# Side-chain substitutions in an antibody against a phage tail assembly chaperone-like protein

The target was a phage tail assembly chaperone-like domain-containing protein from Gammaproteobacteria, possibly a single domain of it. The binder was an antibody Fv.

Target sequence: MIKAEYYGSKESEEYQVFLENYWGMVRQKRDELIAKTDWTQVPDVPLTESKKTEFANYRQSLRDIPQNYSHPDDIVWPDMPAEA

Starting binder: VH: QVQLVQSGAEVKKPGASVKVSCKASGYTFTKRPYHWVRQAPGQGLEWMGRIFPGYADTKYAPRLQDRVTMTRDTSTSTVYMELSSLRSEDTAVYYCARFVFRPKKQSYWGQGTTVTVSS VL: DVVMTQSPLSLPVTLGQPASISCKSSQSLEDELGMIFLNWFQQRPGQSPRRLIYEGSKRDSGVPDRFSGSGSGTDFTLKISRVEAEDVGVYYCMQHIQLPATFGQGTRLEIK

Here is the predicted structure of the unmutated complex.
């Protein structure tokens, strides 16, 4: 059930303002999740090469969210890899 | 600046229909949703539905959906709410309102229309 | 439908004293991103309602800062830090996380 329908259809100005705000919240969450894994990208991190690749792929999946989804309600957030 | 002016009070018999109008002054009528909310005497507020006038897109409260119809006339910037098969329980003040997501443009309510349903 | 329960239903308050109104919902009004779909309305005697608070805690333009909203999940509170005579009326919470939008029963605030 889409919360934006309270504000009318896609051509409603109020719907569009709500959607823009909601995308702002998505980008903030994405940036927070990326930042939580910044430690995996330092040169001397004690991770296997396989684990480094898992975290790099996770981070890229997060960066691609705004390009891969047209509506925030459809986002399937990737799971953060396990450290070990 | 933006006003919502509703039609006058109505007295109806059970089984009749009532159609309340709400005229919006100003701009962007077709770009904004309009909500209908009613209030029975001494009771709280009940959301009835909303219409988006751009395409006459409507959503109704399920409890009323078989009796309520919302329409609009873009040439007069007016939305309408029609309630059929009236009962005494439908006696209420009927409000139209324009709700906004954030207060960059204020939310506005009409003055209310009293509908009395009695034998 | 989401059920909204207010307490108290009647709230007599001495001028200049604080008031607190509780609103509980039958399900969370907070989405996965933390947006809160809870508004507070004031209805003064003989008037149409007006919105005071949106998104659980944000004041509408022109609403005095003695009004504050707080809460998350299913539990929300409207506070008036110092009640004035003009604050007499009925206060409603409303959710719009899903349709139909639903209101609490109202809290009548009166000066005693």
């Amino acid at each position: 059930m889409i919360k934006a329908e309270y504000y009318g259809s896609k051509e409603s100005e109020e719907y569009q303002v709500f959607l823009e705000n909601y995308w702002g919240m998505v980008r903030q969450k994405r940036d927070e999740l990326i930042a939580k894994t910044d430690w995996t990208q330092v040169p001397d991190v004690p991770l296997t090469e396989s684990k480094k690749t898992e975290f790099a792929n996770y981070r890229q999946s997060l960066r691609d969210i705004p390009q891969n989804y047209s509506h925030p309600d459809d986002i399937v957030w990737p799971d953060m890899p396990a450290e070990a | 600046q933006v006003q919502l002016v509703q039609s006058g009070a109505e007295v109806k018999k059970p089984g009749a229909s009532v159609k309340v109008s709400c005229k919006a002054s100003g701009y962007t009528f077709t770009k904004r949703p309009y909500h209908w909310v009613r209030q029975a005497p001494g009771q709280g507020l009940e959301w009835m539905g909303r219409i988006f006038p751009g395409y006459a897109d409507t959503k109704y409260a399920p409890r009323l959906q078989d009796r309520v119809t919302m329409t609009r006339d873009t040439s007069t910037s007016t939305v309408y709410m029609e309630l059929s098969s009236l009962r005494s329980e439908d006696t209420a003040v009927y409000y139209c309102a324009r709700f906004v997501f954030r207060p960059k443009k204020q939310s506005y309510w009409g003055q209310g229309t009293t509908v009395t349903v009695s034998s | 439908d989401v059920v909204m329960t207010q307490s108290p239903l009647s709230l007599p308050v001495t001028l200049g004293q604080p008031a607190s109104i509780s609103c509980k919902s039958s399900q969370s009004l907070e989405d996965e991103l933390g947006m809160i779909f809870l508004n507070w309305f004031q209805q003064r005697p003989g008037q149409s309602p007006r919105r005071l608070i949106y998104e659980g805690s944000k004041r509408d333009s022109g609403v005095p800062d003695r009004f504050s909203g707080s809460g998350s999940g299913t539990d929300f509170t409207l506070k008036i830090s110092r009640v004035e005579a003009e604050d007499v009326g009925v206060y409603y919470c409303m959710q719009h996380i899903q349709l139909p939008a639903t209101f609490g029963q109202g809290t009548r605030l009166e000066i005693k």

Binder residues are marked HC (heavy chain) or LC (light chain), and unmarked residues belong to the target. Numbering runs sequentially along each chain. All structures and outcomes here came from computational prediction, not from experiment.

The site lay mostly near the target's N-terminus. Helices presented the aromatic residues Tyr6, Tyr7, Phe18 and Tyr22, along with Met25, Val26, the basic Lys3 and the acidic Glu5, Glu13 and Glu14. A polar loop contributed Gly8, Ser9, Glu11 and Ser12. Each trial modified the running best, initially the starting binder.

## Trial 1: HC p.Pro33Ser

HC Pro33, in CDR-H1, rested against Tyr7. Computationally, the binder carrying HC p.Pro33Ser bound favorably compared with the running best, and the substitution was carried forward.

The serine hydrogen-bonded to the backbone of Tyr7, while its own backbone bonded to Glu14. Proline has neither a hydroxyl nor a backbone NH, so serine probably satisfied polar groups that proline could not.

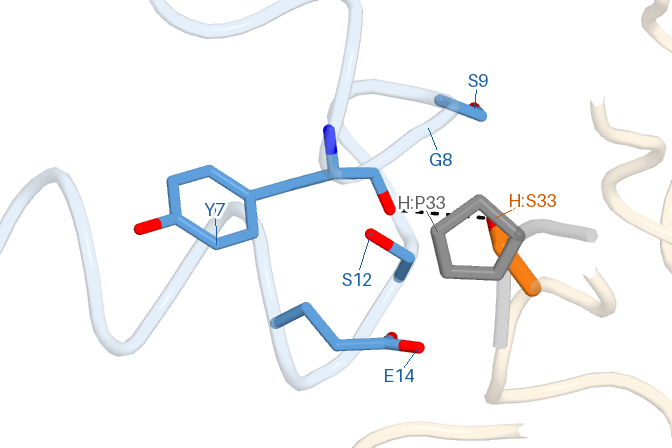
HC p.Pro33Ser, with the old side chain in gray, the new one in orange, and target residues including Tyr7, Ser12 and Glu14 in blue. Throughout, dashed lines are the polar contacts of just the one model drawn; some don't hold up in repeat predictions, and the text doesn't count them.

## Trial 2: LC p.His96Phe

LC His96, in CDR-L3, lay against Tyr6 and Tyr7. The LC p.His96Phe variant's predicted grip on the target was looser than before, so histidine stayed.

Phenylalanine only grazed these tyrosines, and HC His35 and HC Phe99 lost their packing against Tyr6. The larger, nonpolar ring may have disturbed a pocket built by both chains.

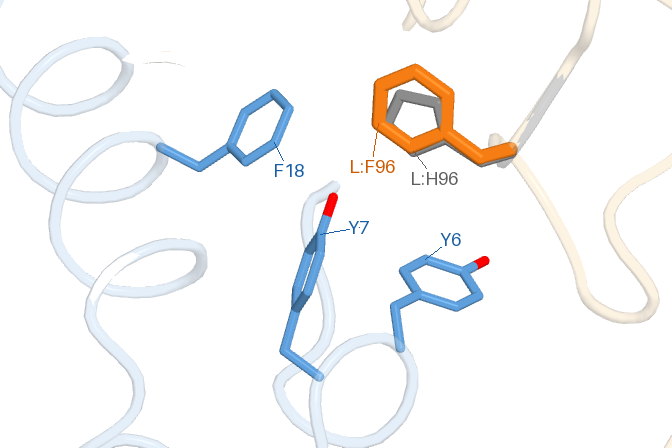
LC p.His96Phe with Tyr6, Tyr7 and Phe18.

## Trial 3: HC p.His35Tyr + LC p.Asp31Ala

HC His35, in CDR-H1, contacted Tyr6, while LC Asp31, in CDR-L1, touched and hydrogen-bonded to Tyr22. When it came to this pair of substitutions, predicted binding got far worse, and neither was kept.

The new tyrosine met Tyr6 and bonded to its backbone, but the alanine made no lasting contact. HC Phe99 and LC Met94 also parted from Tyr6. Crowding there and the lost bond to Tyr22 could both have contributed.

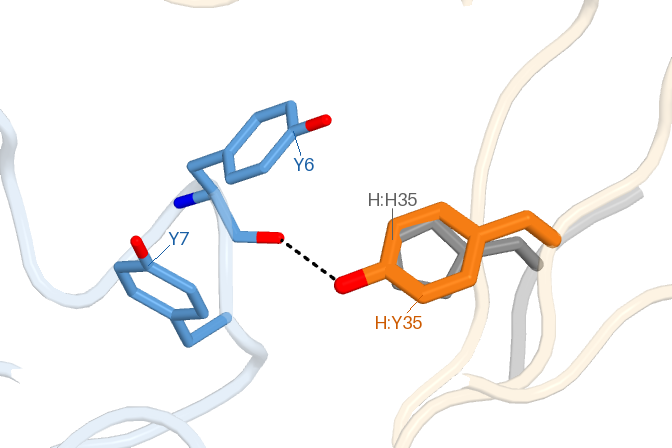
HC p.His35Tyr with Tyr6 and Tyr7.

## Trial 4: LC p.Ile97Glu

LC Ile97, in CDR-L3, leaned on Lys3. Computationally, the binder carrying LC p.Ile97Glu bound unfavorably compared with the running best and was set aside.

Glutamate kept the contact and added a salt bridge to Lys3, but heavy-chain contacts with Tyr6 and Val17 disappeared. A charge must shed water to pair at an interface, and the bridge probably did not repay that cost and the lost packing.

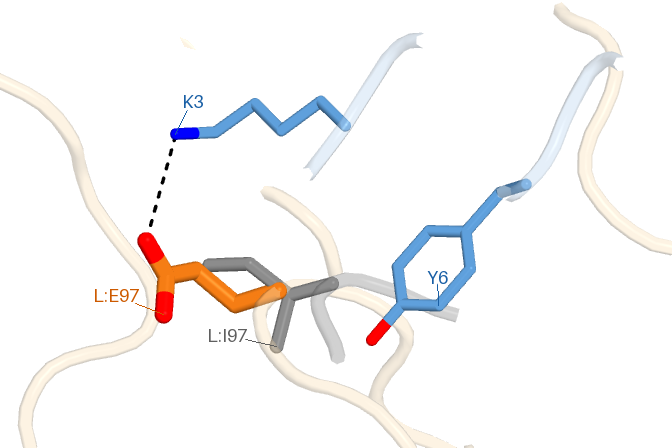
LC p.Ile97Glu with Lys3 and Tyr6.

## Trial 5: HC p.Phe101Met + LC p.Leu33Phe

HC Phe101, in CDR-H3, touched Tyr7, Glu14 and Val17, and LC Leu33, in CDR-L1, touched Tyr22 and Val26. The double variant's predicted grip was far looser than before, and both original residues stayed.

The binder could not be placed reliably on the target, so no new contacts could be read. Removing a ring from one hydrophobic patch or forcing one into another might have spoiled the fit, but the effects could not be separated.

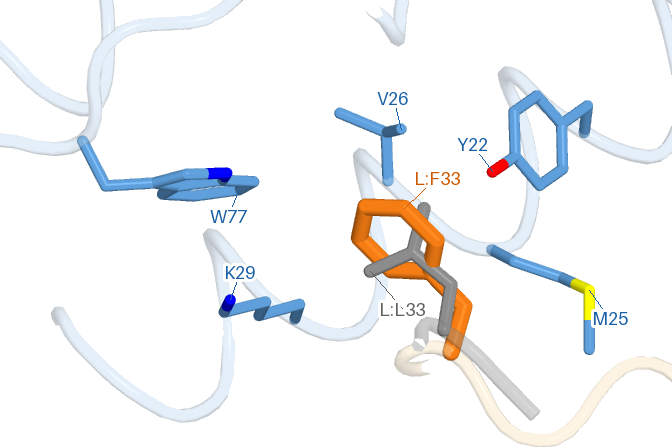
LC p.Leu33Phe with Tyr22, Met25, Val26, Lys29 and Trp77.

## Trial 6: HC p.Lys104Arg + LC p.Met35Phe

HC Lys104, in CDR-H3, had no stable target partner, whereas LC Met35, in CDR-L1, nestled among Phe18, Asn21, Tyr22 and Met25. With both substitutions, predicted binding stayed about where it was, and the running best was unchanged.

Arginine likewise found no partner, and phenylalanine still covered Phe18, Tyr22 and Met25. Each substitution preserved its position's character, positive or hydrophobic, which may explain the tolerance.

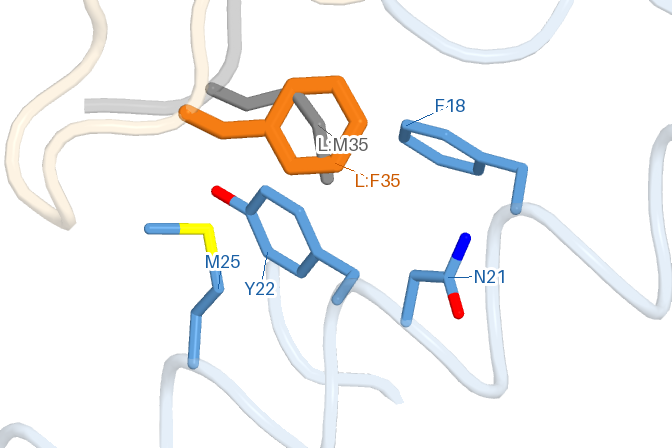
LC p.Met35Phe with Phe18, Asn21, Tyr22 and Met25.

## Trial 7: LC p.Asp31Ala

LC Asp31, the hydrogen-bond partner of Tyr22, was now replaced on its own. Computationally, the binder carrying LC p.Asp31Ala bound unfavorably compared with the running best, so aspartate remained.

Alanine lost Tyr22 and merely brushed Lys3, suggesting that a carboxylate placed to meet the tyrosine was useful. The setback was smaller than in trial 3, so HC p.His35Tyr had probably added harm there.

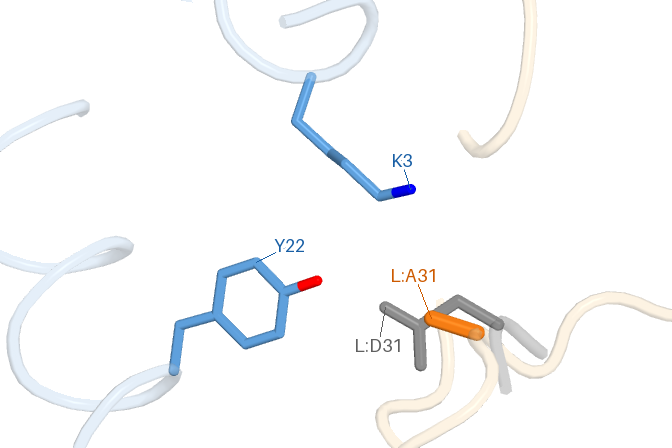
LC p.Asp31Ala with Lys3 and Tyr22.

## Trial 8: LC p.Ala101Gly

LC Ala101, in CDR-L3, sat against Tyr6. The LC p.Ala101Gly variant's modelled grip was looser than before, and it was dropped.

Glycine made no persistent contact, and HC Phe99 also lost Tyr6. Even a methyl group seemed to count in this pocket, either by filling space or by keeping the loop less flexible.

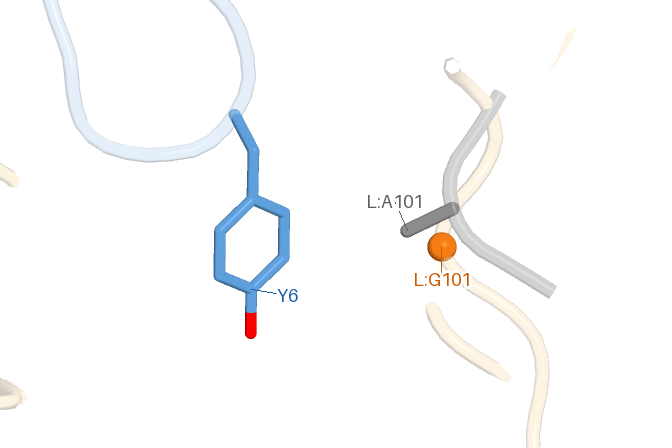
LC p.Ala101Gly with Tyr6.

## Trial 9: HC p.Pro103Ser

HC Pro103, in CDR-H3, did not consistently touch the target. When it came to HC p.Pro103Ser, predicted binding got far worse, and proline was retained.

No dependable arrangement of the complex emerged, and direct contacts did not explain the loss. Proline restricts the backbone, so it may have held CDR-H3 in a shape that presented its neighbors to the target.

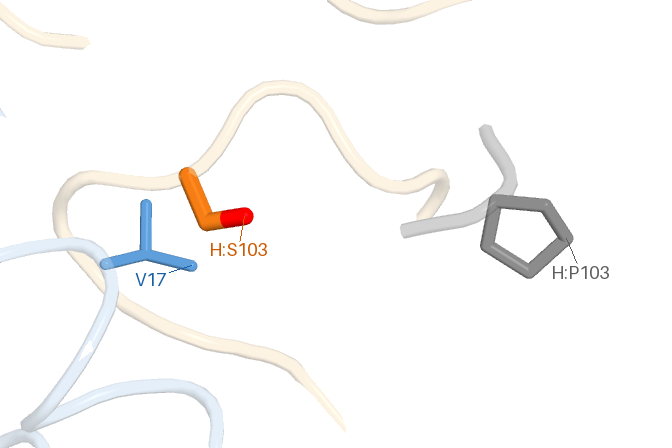
HC p.Pro103Ser, laid onto the earlier design's pose, with Val17.

## Trial 10: LC p.Asp31Glu + LC p.Met35Gln

In CDR-L1, LC Asp31 bonded to Tyr22, and LC Met35 touched Phe18, Asn21, Tyr22 and Met25. Computationally, the binder carrying both substitutions bound unfavorably compared with the running best and was not kept.

The longer glutamate formed a salt bridge with Lys3 but left Tyr22. Glutamine still lay against Phe18, Tyr22 and Met25, placing a polar amide on a largely hydrophobic surface. Either change could have been responsible.

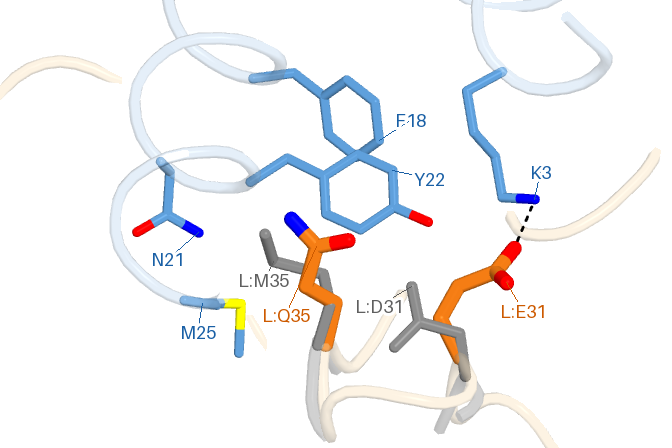
LC p.Asp31Glu + LC p.Met35Gln with Lys3, Phe18, Asn21, Tyr22 and Met25.

## Trial 11: HC p.Phe99Trp

HC Phe99, in CDR-H3, pressed against Tyr6. The HC p.Phe99Trp variant's predicted grip was looser than before, so phenylalanine stayed.

Tryptophan left Tyr6 and only skimmed Glu14, while LC Met94 lost Tyr6 and LC His96 lost Tyr7. The indole was probably too large for the space shared by these residues.

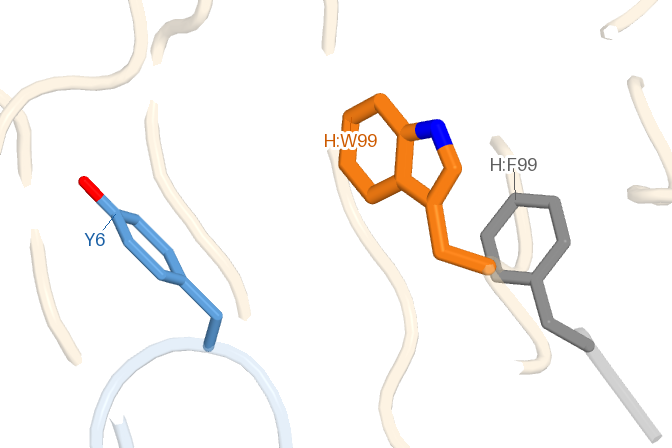
HC p.Phe99Trp with Tyr6.

## Trial 12: LC p.Asn39Tyr

LC Asn39, at the end of CDR-L1, had no regular contact with the target. With LC p.Asn39Tyr, predicted binding got worse, and the substitution was discarded.

Tyrosine did not engage the target either, but CDR-H3 contacts changed: HC Phe99 lost Tyr6, HC Phe101 lost Val17, and HC Arg102 switched its salt bridge from Glu20 to Glu13. The added bulk may have acted indirectly by nudging that loop.

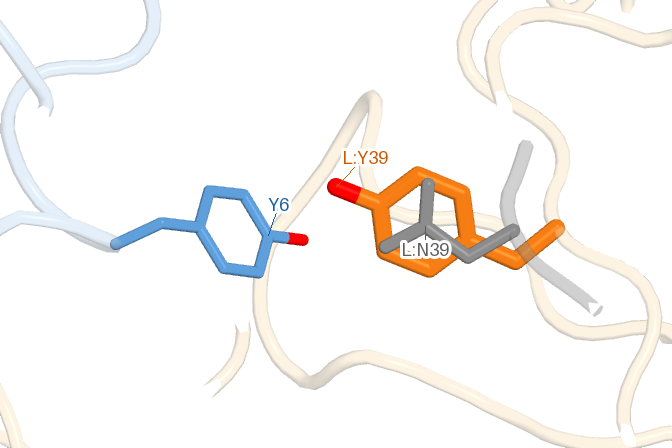
LC p.Asn39Tyr with Tyr6.

## Trial 13: HC p.Phe52Thr

HC Phe52, in CDR-H2, covered Ser9, Glu11 and Ser12. Computationally, the binder carrying HC p.Phe52Thr bound favorably compared with the running best and took its place.

Threonine kept those contacts and added a hydrogen bond to the backbone of Ser9. Nearby, the backbone of HC Tyr55 gained a bond to Glu11. A small, neutral side chain with a hydroxyl probably suited this polar loop better than a hydrophobic ring did.

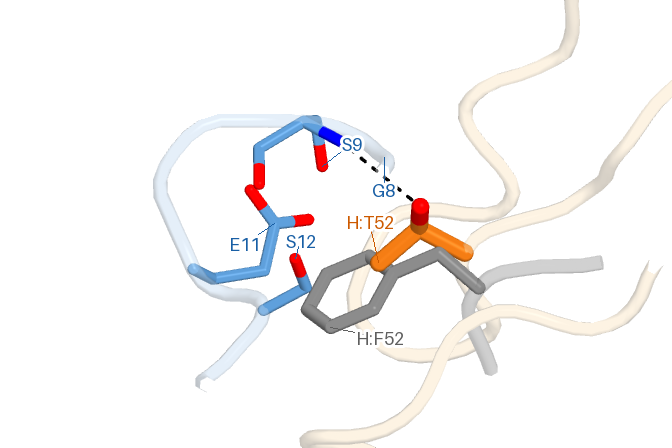
HC p.Phe52Thr with Gly8, Ser9, Glu11 and Ser12.

## Trial 14: HC p.Arg50Phe

HC Arg50, in CDR-H2, hydrogen-bonded to the backbones of Glu5 and Gly8, touched Gly8 and formed a salt bridge with Glu5. The HC p.Arg50Phe variant's predicted grip was far looser than before, and arginine stayed.

Phenylalanine simply rested on Glu5. Neighboring hydrogen bonds were rearranged, with HC Ser33 losing its bond to Tyr7 and HC Thr52 its bond to Ser9. The rigid ring may have displaced this stretch of the target, which could have mattered more than the loss of arginine's own bonds.

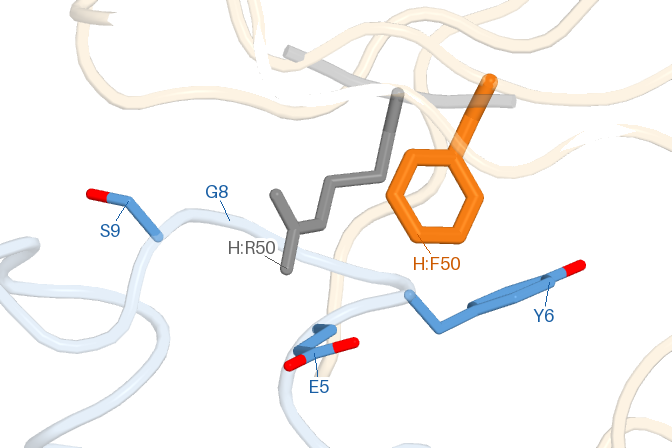
HC p.Arg50Phe with Glu5, Tyr6, Gly8 and Ser9.

## Trial 15: HC p.Tyr55Asp + HC p.Lys59His

In CDR-H2, HC Tyr55 lay against Glu11 and bonded to it through its own backbone, while HC Lys59 hardly reached Glu5. When it came to this pair, predicted binding got better, and both substitutions joined the running best.

Aspartate stayed against Glu11 and hydrogen-bonded to Ser9, while histidine remained marginal at Glu5. A close approach between the like charges of HC Asp57 and Glu5 disappeared, and HC Lys105 paired with Glu13, although salt bridges to Glu5 and Lys3 were lost. A better polar fit was plausible, but neither substitution could be credited alone.

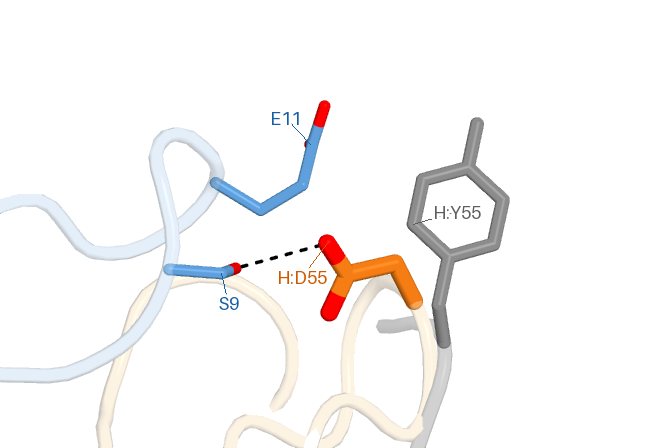
HC p.Tyr55Asp with Ser9 and Glu11.

## Trial 16: HC p.Thr52Asp

HC Thr52 bonded to the Ser9 backbone and touched Ser9, Glu11 and Ser12. Computationally, the binder carrying HC p.Thr52Asp bound unfavorably compared with the running best, so threonine remained.

Aspartate bonded to both the backbone and side chain of Ser9 and touched Gly8, but gave up Glu11 and Ser12. Another negative charge near HC Asp55, HC Asp57 and the target's Glu11 probably cost more than the extra bonding supplied.

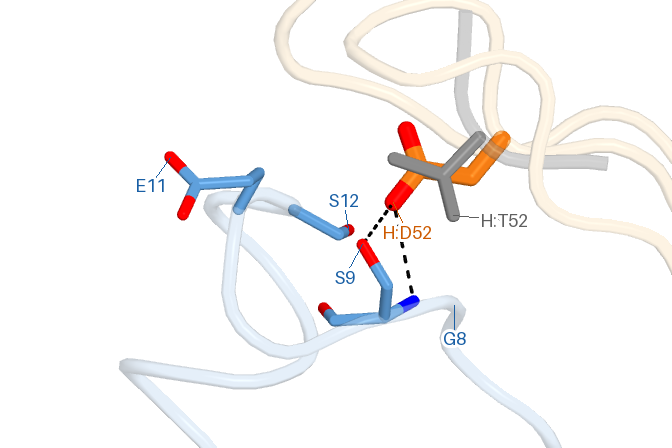
HC p.Thr52Asp with Gly8, Ser9, Glu11 and Ser12.

## Trial 17: LC p.Leu99Lys

LC Leu99, in CDR-L3, fitted against Glu5 and Tyr6. The LC p.Leu99Lys variant's modelled grip was far looser than before, and it was set aside.

Lysine formed no salt bridge with Glu5 and made only glancing contact with Ile2. HC Phe99 lost Tyr6, and HC Val100 lost Glu14. Replacing a hydrophobic wall of the Tyr6 pocket with a charge likely unsettled the wider interface.

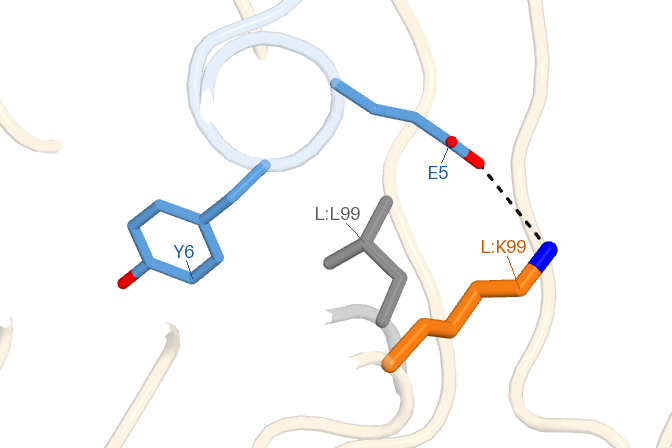
LC p.Leu99Lys with Glu5 and Tyr6.

## Trial 18: HC p.Arg50Ser + HC p.Asp57Ser

In CDR-H2, HC Arg50 still bonded to the backbones of Glu5 and Gly8, and HC Asp57 touched Ser9. With serine at both positions, predicted binding stayed about where it was, and the running best was retained.

HC Ser50 made no stable contact, HC Ser57 only brushed Ser9, and HC His59 settled against Glu5. Arginine thus appeared dispensable in this setting, consistent with the ring being the problem in trial 14, though removing HC Asp57 might have offset a loss.

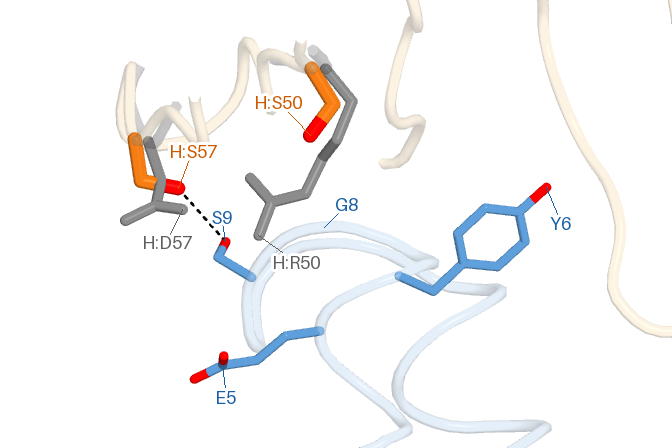
HC p.Arg50Ser + HC p.Asp57Ser with Glu5, Tyr6, Gly8 and Ser9.

## The overall best design

The best design came from trial 15 and carried HC p.Pro33Ser + HC p.Phe52Thr + HC p.Tyr55Asp + HC p.Lys59His, with the light chain unchanged. Its predicted binding was far better than that of the starting binder, and its interface was modelled with confidence.

Final binder: VH: QVQLVQSGAEVKKPGASVKVSCKASGYTFTKRSYHWVRQAPGQGLEWMGRITPGDADTHYAPRLQDRVTMTRDTSTSTVYMELSSLRSEDTAVYYCARFVFRPKKQSYWGQGTTVTVSS VL: DVVMTQSPLSLPVTLGQPASISCKSSQSLEDELGMIFLNWFQQRPGQSPRRLIYEGSKRDSGVPDRFSGSGSGTDFTLKISRVEAEDVGVYYCMQHIQLPATFGQGTRLEIK

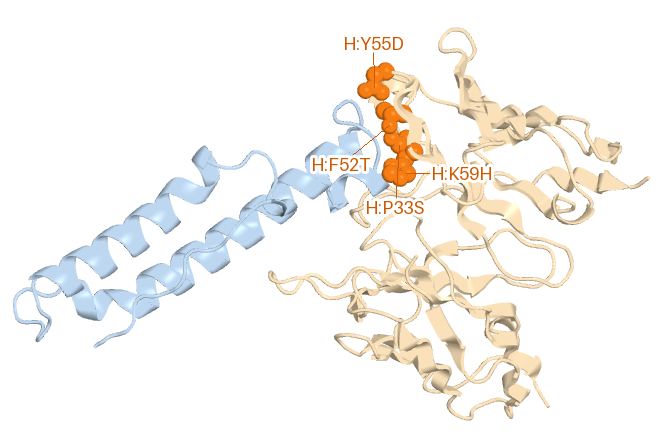
The whole final complex, with the target in pale blue, the binder in pale orange, and side chains that differ from the start as orange spheres.

## What this target wants from a binder

The predictions favored a closely fitted pocket around Tyr6, lined by HC His35, HC Phe99, LC Met94, LC His96, LC Leu99 and LC Ala101. Variants that enlarged its rings, removed a methyl group or introduced a charge all fared worse.

Along the stretch from Tyr7 to Ser12, they favored small hydrogen-bonding side chains: serine at HC 33, neutral threonine at HC 52, and aspartate at HC 55, tested only together with histidine at HC 59. On the helix bearing Phe18 and Tyr22, the favored design kept hydrophobic residues at HC 101, LC 33 and LC 35, with LC Asp31 bonding to Tyr22.

The predictions argued against an aromatic ring at HC 50 or LC 39, a negative charge at HC 52, and salt bridges to Lys3 gained at the expense of existing contacts. They also favored keeping HC Pro103, which may shape its loop without itself holding the target.